Mutations in a minibinder designed against SoxS

The target was the SoxS protein from Hyphomicrobiales.

Target sequence: MFHSRSCPWCAAWDRDIGPVYGKTPEGRLLTLRRVDADRSTDGGVRLSRPVDVTPTFVIVACGREVGRITGYPGEDHFWGLLGIEIERLRTTLATKC

Starting binder sequence: SPEEFTEEGIEYFLEAARELQRRKGVKISESMAYTAYHKYLKRIGPVESVEEAYEFLEKKYAQ

In silico complex, binder last:
């Protein structure tokens, strides 16, 4: 998760999803790592394109971007978008580095 | 964060979500049940039964 200090949608995600994310099936599969976008442009990840919106959720396999969710559309839509990305990436996420 | 988030409480919501899907065809994922339980804790408090979780989910998703 790329975030910034003055980011209302980042705060909304932290309120709605943050407390439970690590307990969910998606959160167990995709461990959350936070990147301060004011201090790092790529968070040590080979990005497919720059991150210029916060929040942005970059899905990483073997140090490179394999998917992303740009923005936070609310809790139910977030789970829907993440589910679509996980299904698309099933083989990629199962592959060892 | 709410220290009241318990294994018992989430199991009530997971079971309630499955029951709502069975009764009314409303699709609720496990992760949606997790966020619904968190919201219940913030607004109401500890969940005491599957029926309490079911009523909350039904009001939210099956109006």
């Amino acid at each position: 998760m790329f975030h910034s200090r003055s980011c209302p949608w980042c705060a909304a995600w932290d309120r709605d999803i943050g407390p439970v994310y690590g307990k969910t099936p998606e959160g167990r599969l995709l461990t959350l790592r936070r990147v301060d976008a004011d201090r790092s442009t790529d968070g040590g990840v080979r990005l497919s394109r720059p991150v210029d919106v916060t929040p942005t959720f970059v899905i990483v396999a073997c140090g490179r971007e394999v998917g992303r969710i740009t923005g936070y559309p609310g809790e139910d839509h977030f789970w829907g978008l993440l589910g679509i990305e996980i299904e698309r990436l099933r083989t990629t996420l199962a592959t060892k580095c | 964060s709410p220290e009241e988030f318990t294994e018992e409480g989430i199991e009530y919501f997971l079971e309630a979500a499955r029951e709502l899907q069975r009764r009314k065809g409303v699709k609720i994922s496990e992760s949606m049940a997790y966020t619904a339980y968190h919201k219940y804790l913030k607004r109401i408090g500890p969940v005491e039964s599957v029926e309490e979780a079911y009523e909350f989910l039904e009001k939210k998703y099956a109006q």

All structures and binding outcomes described here are computed predictions, with no affinity measurements behind them.

Round 1. The mutation p.Met32Lys, in binder helix 2, lowered predicted affinity relative to the starting design, the initial reference. Methionine had only grazed target Asp76 and Trp79. Lysine packed against Asp76 but formed no salt bridge, and binder Thr35 lost its packing against target Ile17. That loss may have outweighed the new contact, and the mutation was not kept.

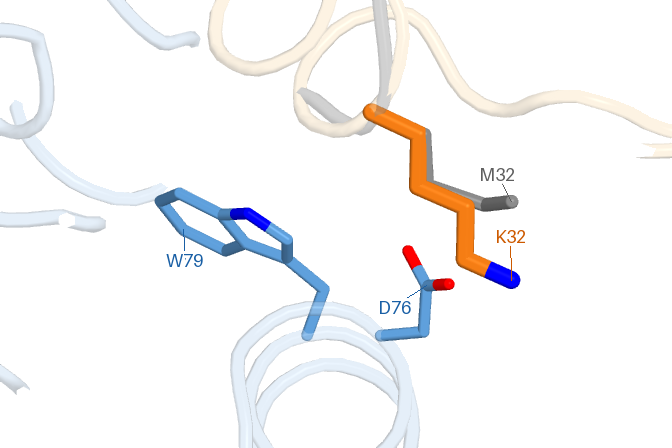
Binder p.Met32Lys beside target Asp76 and Trp79, with the old side chain in gray, the new one in orange and target residues in blue. Here and below, any dashes link polar atoms that lie close in one sampled model; the discussion ignores those that don't recur across predictions.

Round 2. With p.Pro2Asn, predicted affinity was essentially unchanged. Neither residue made a lasting target contact from this position in the binder's N-terminal loop, and the reference stood.

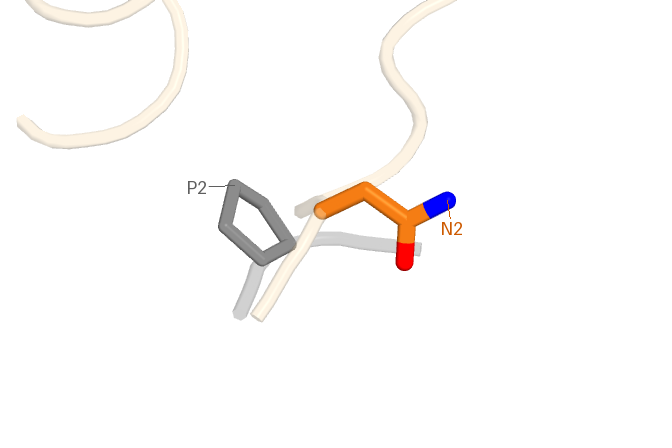
Binder p.Pro2Asn, with no target residue near enough to draw.

Round 3. Predicted affinity was far lower for p.Met32Phe. The light contact of methionine with target Asp76 and Trp79 gave way to a complex that could not be modelled with confidence. A rigid aromatic ring may fit poorly where a flexible chain had been accommodated. Methionine was retained.

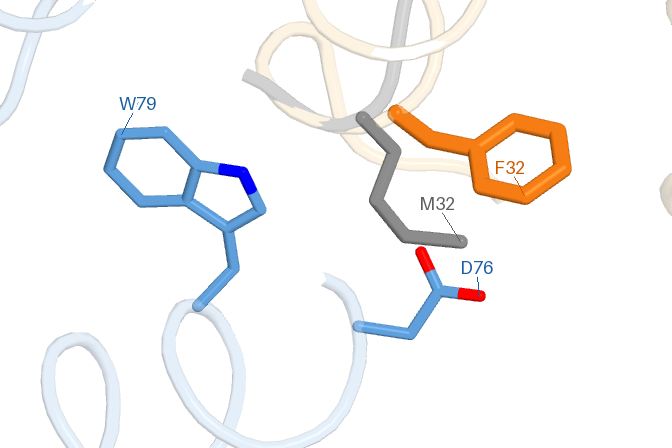
Binder p.Met32Phe laid onto the reference pose, with target Asp76 and Trp79.

Round 4. Together, p.Glu30Gln and p.Thr35Arg in helix 2 and p.Tyr61Ile in helix 3 gave much lower predicted affinity. In the reference, binder Glu30 lay against target Pro25, Thr35 packed against target Ile17 and Trp79 and hydrogen-bonded to target Glu75, and binder Tyr61 both touched and hydrogen-bonded to target Asp76. The variant had no reliable binding mode. Arginine could have crowded the threonine site, and isoleucine lacks tyrosine's hydroxyl, but no single mutation could be blamed. All three were discarded.

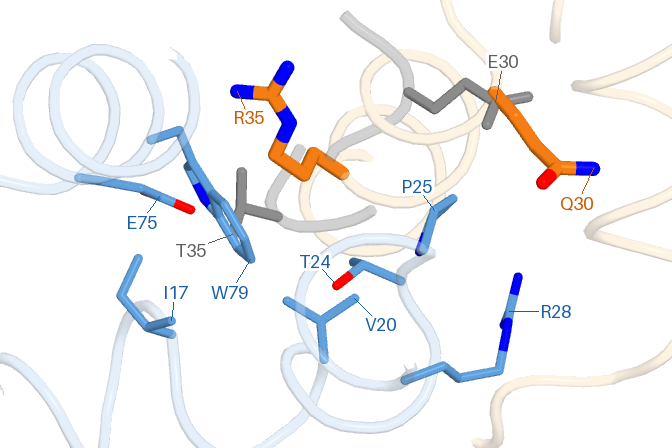
Binder p.Thr35Arg and p.Glu30Gln, with target Ile17, Val20, Thr24, Pro25, Arg28, Glu75 and Trp79.

Round 5. Predicted affinity was higher with p.Lys42Arg, in helix 2. Lysine had just brushed target Arg15, whereas arginine packed against it and formed a salt bridge with target Asp16. Binder His38 also gained packing against Asp16. Flat guanidinium groups can lie together despite their like charges, and the nearby carboxylate probably helped offset the repulsion. This variant became the reference.

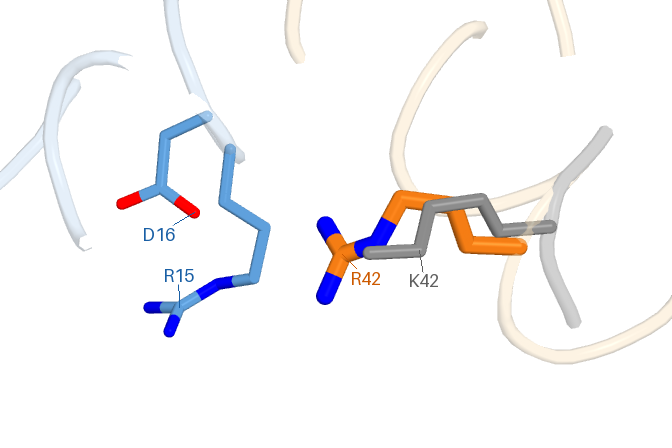
Binder p.Lys42Arg, with target Arg15 and Asp16.

Round 6. The helix 2 mutation p.Lys39His led to lower predicted affinity. The salt bridge from lysine to target Glu75 was replaced by a hydrogen bond and packing. Binder Thr35 switched its hydrogen bond from target Trp79, its partner in the current reference, to Glu75, and binder Arg42 lost its bridge to target Asp16. Histidine, shorter and mostly uncharged, was presumably a weaker partner for this acidic patch, and lysine stayed.

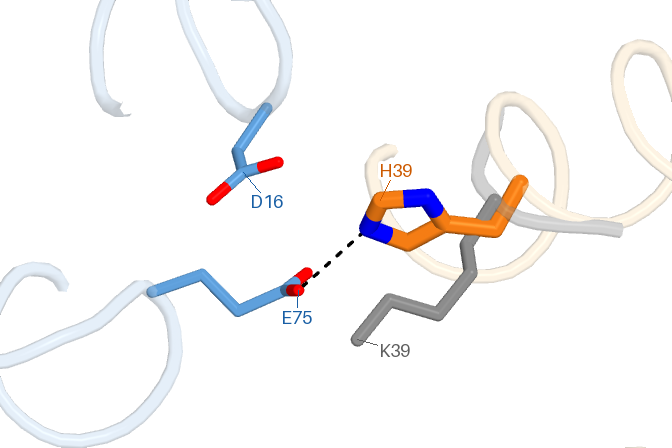
Binder p.Lys39His, with target Asp16 and Glu75.

Round 7. Predicted affinity fell with p.Phe5Trp, in the N-terminal loop. Both rings packed against target Val20 and Lys23, but three other binder contacts disappeared: Tyr34 with target Val20, Thr35 with target Ile17, and the Arg42 salt bridge with target Asp16. The larger indole may have displaced helix 2 without adding a contact partner of its own. The mutation was dropped.

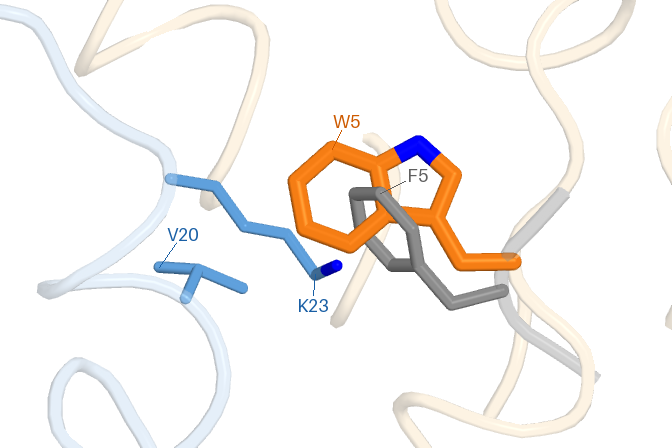
Binder p.Phe5Trp, with target Val20 and Lys23.

Round 8. A large drop in predicted affinity followed p.Ser31Arg, in helix 2. Serine had nestled against target Thr24 and Trp79 while hydrogen-bonding to target Glu26, and with arginine no dependable complex was obtained. Although its charge complements Glu26, arginine was probably too large for the site. Serine was kept.

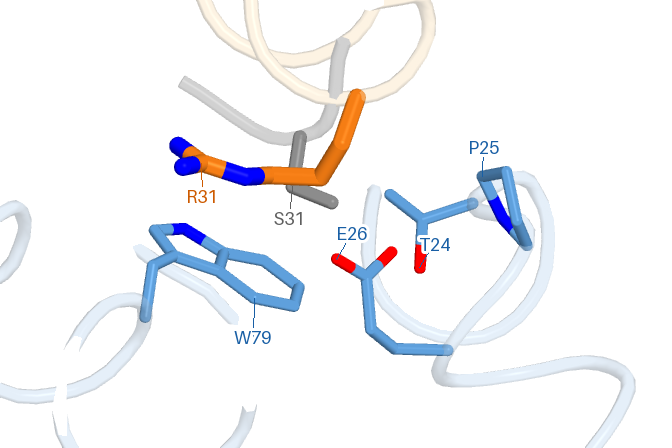
Binder p.Ser31Arg, with target Thr24, Pro25, Glu26 and Trp79.

Round 9. For p.Arg42Tyr, predicted affinity was lower. Arginine's packing against target Arg15 and salt bridge with target Asp16 vanished, and tyrosine made no persistent contact in their place. Binder His38 also lost its contact with Asp16, and binder Thr35 its hydrogen bond to target Trp79. A neutral ring apparently could not substitute for a long cationic side chain, so Arg42 remained.

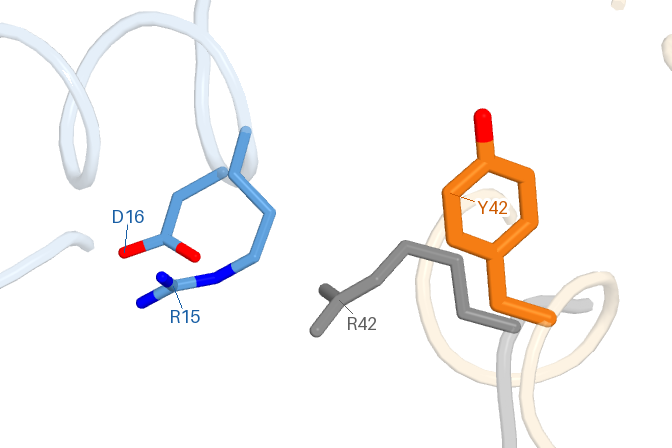
Binder p.Arg42Tyr, with target Arg15 and Asp16.

Round 10. The mutation p.Ser31Val sharply lowered predicted affinity and was rejected. As with arginine at this position, the placement of the binder became uncertain. Valine is only modestly larger than serine, but it is branched and has no hydroxyl to offer target Glu26. Taken together, the two mutations suggested that the space beside target Thr24 and Trp79 suited a small hydrogen-bonding side chain.

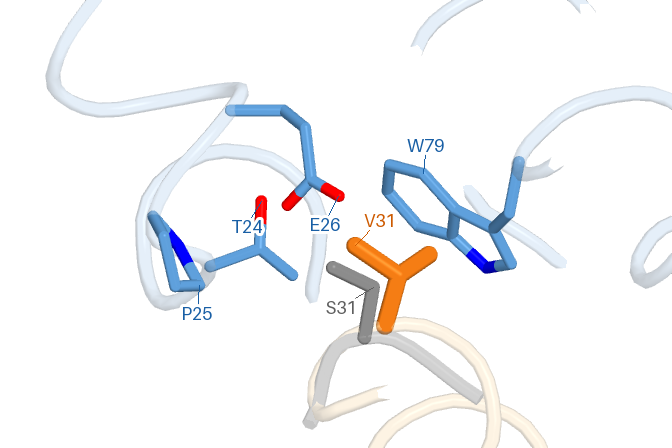
Binder p.Ser31Val laid onto the reference pose, with target Thr24, Pro25, Glu26 and Trp79.

Round 11. With p.Tyr34Trp, in helix 2, predicted affinity rose. Tryptophan packed against the same target residues as tyrosine, Val20, Lys23 and Thr24, and binder Phe5 gained a contact with target Pro19. Meanwhile, binder Thr35 lost its packing against target Ile17 and its hydrogen bond to target Trp79, and binder His38 no longer touched target Asp16. These shifts did not clearly explain the gain, though the broader indole may have covered the nonpolar surface more fully. The variant was adopted as the reference.

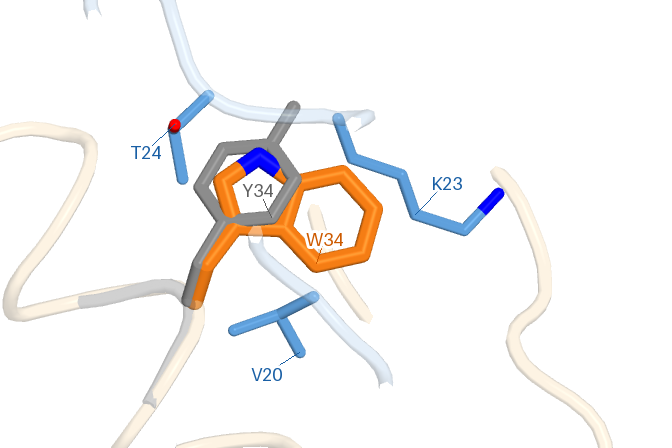
Binder p.Tyr34Trp, with target Val20, Lys23 and Thr24.

Round 12. Retested alongside Arg42 and Trp34, p.Met32Lys left predicted affinity about the same. Lysine now packed against both target Asp76 and Trp79, which methionine had only skimmed, and binder Thr35 regained its hydrogen bond to Trp79. The contrast with round 1 suggested that the effect depended on the surrounding binder residues. The reference did not change.

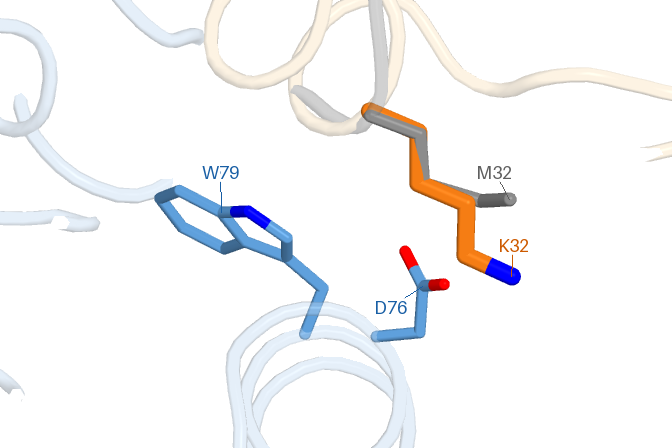
Binder p.Met32Lys in the Trp34 background, with target Asp76 and Trp79.

Round 13. No appreciable change in predicted affinity came from p.Arg18Lys. This helix 1 position kept its positive charge and engaged the target with neither side chain. The mutation was not carried forward.

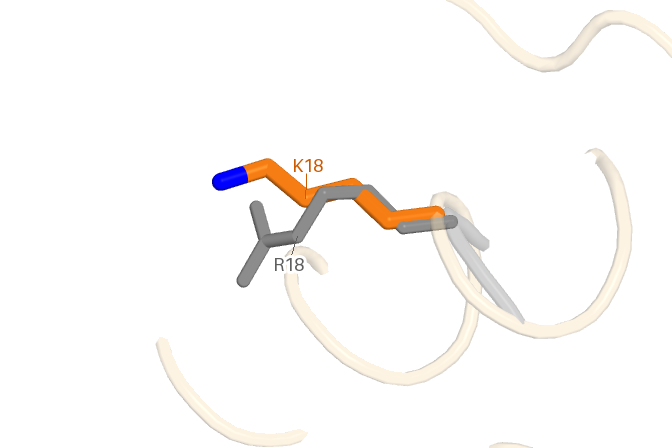
Binder p.Arg18Lys, with no target residue close enough to show.

Round 14. Predicted affinity held level with p.Glu52Asp, in helix 3. The acidic side chain was shortened at a position with no stable target contact before or after, and the reference was retained.

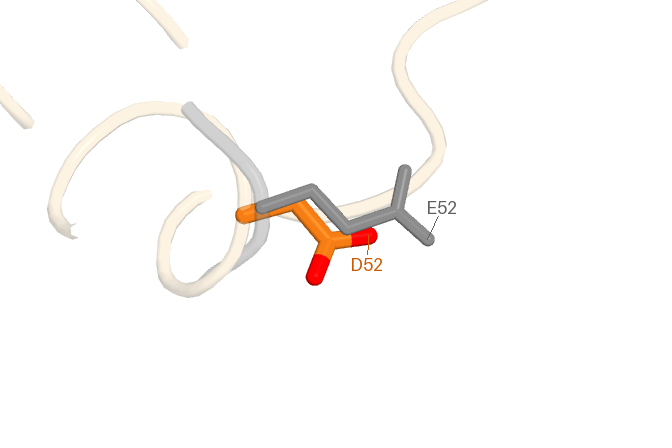
Binder p.Glu52Asp, with no target residue within drawing range.

Round 15. The combination of p.Glu3Tyr, p.Lys27Pro and p.Met32Lys gave higher predicted affinity. Binder positions 3 and 27, both in loops, had no sustained target contact in either form. Lys32 packed against target Asp76, while binder Thr35 recovered its hydrogen bond to target Trp79 and binder His38 its packing against target Asp16. Because p.Met32Lys alone had been neutral on this reference, the loop mutations probably contributed, perhaps through proline stiffening the approach to helix 2, but neither was tested separately. All three entered the new reference.

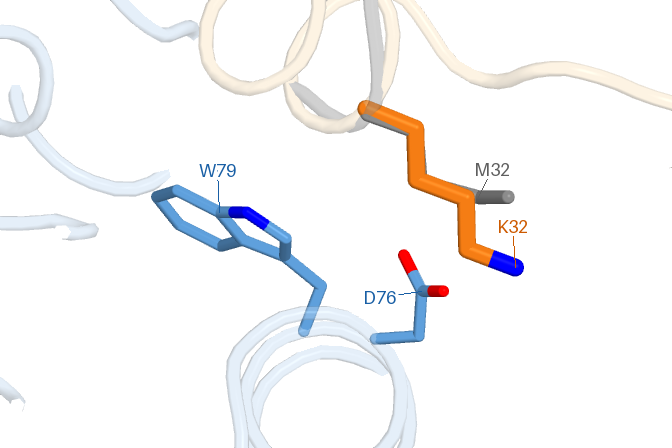
Binder p.Met32Lys as part of the triple mutation, with target Asp76 and Trp79.

Round 16. Predicted affinity was lower when p.Gln21Leu, p.Trp34Tyr and p.Arg42Glu were combined. Binder position 21, in helix 1, stayed out of steady contact, and tyrosine kept tryptophan's packing against target Val20, Lys23 and Thr24. Glutamate only grazed target Arg15, against which arginine had packed, despite offering the opposite charge. Binder Lys39 gained a salt bridge with target Asp16 and packing against target Glu75, but binder Phe5 lost target Pro19 and binder His38 lost Asp16. Removing Trp34 and Arg42, each favorable when introduced, plausibly explained the decline, although their shares could not be separated. The set was discarded.

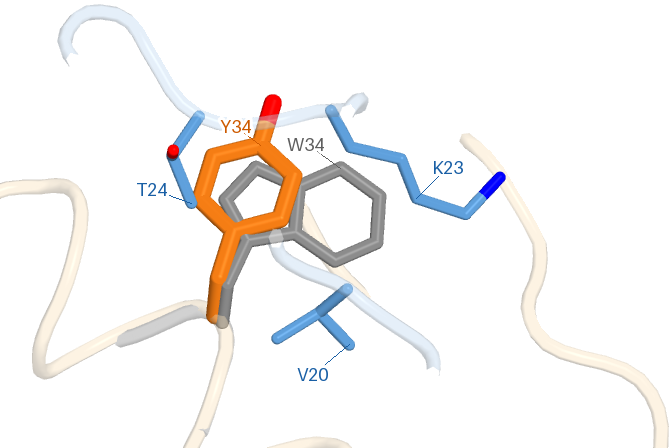
Binder p.Trp34Tyr, with target Val20, Lys23 and Thr24.

Round 17. The mutation p.Lys39Arg made little difference to predicted affinity. Arginine preserved lysine's salt bridge with target Glu75 and added one with target Asp16. The extra bridge brought no evident benefit, suggesting that either long, positively charged side chain sufficed. Lys39 was kept.

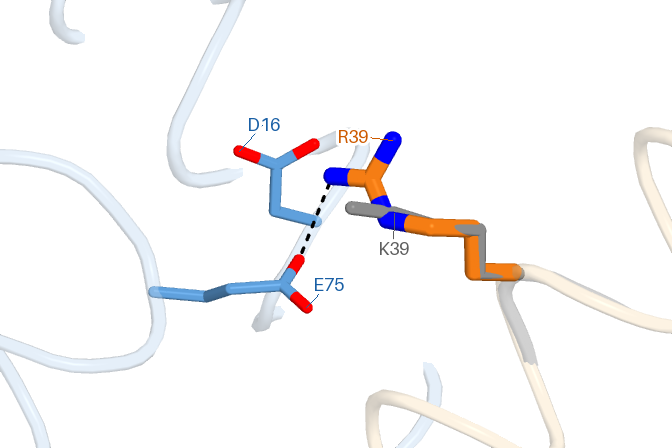
Binder p.Lys39Arg, with target Asp16 and Glu75.

The best design overall was the reference from round 15, carrying p.Glu3Tyr, p.Lys27Pro, p.Met32Lys, p.Tyr34Trp and p.Lys42Arg. Its interface was modelled with confidence, and its predicted affinity was far higher than that of the starting design.

Final binder sequence: SPYEFTEEGIEYFLEAARELQRRKGVPISESKAWTAYHKYLRRIGPVESVEEAYEFLEKKYAQ

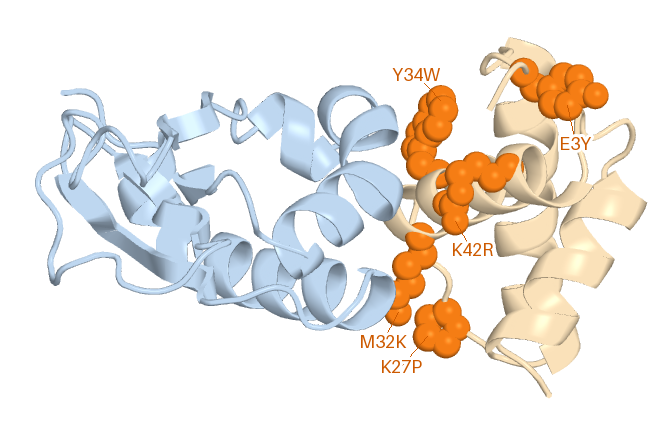
The final complex, with the target in pale blue, the binder in pale orange and side chains differing from the start as orange spheres.

The predictions favored an interface carried mainly by binder helix 2. Target Pro19, Val20, Lys23 and Thr24 were best covered by aromatic side chains, with tryptophan at binder position 34 and phenylalanine at 5, alongside His38, which also hydrogen-bonded to the backbone of target Arg15. Beside target Trp79, the favored design kept small hydroxyl-bearing residues: Ser31, bonded to target Glu26, and Thr35, which was never varied alone.

Target Glu75 was suited by lysine or arginine at binder position 39, and also formed a salt bridge with binder Lys60. Target Asp76 was met by binder Tyr61 and Lys32, the latter offering no predicted gain by itself. Arginine was preferred at binder position 42, where its packing against target Arg15 persisted in the final model although its bridge to target Asp16 did not. The predictions argued against larger or nonpolar side chains at binder position 31, phenylalanine at 32, tryptophan at 5, histidine at 39 and tyrosine at 42.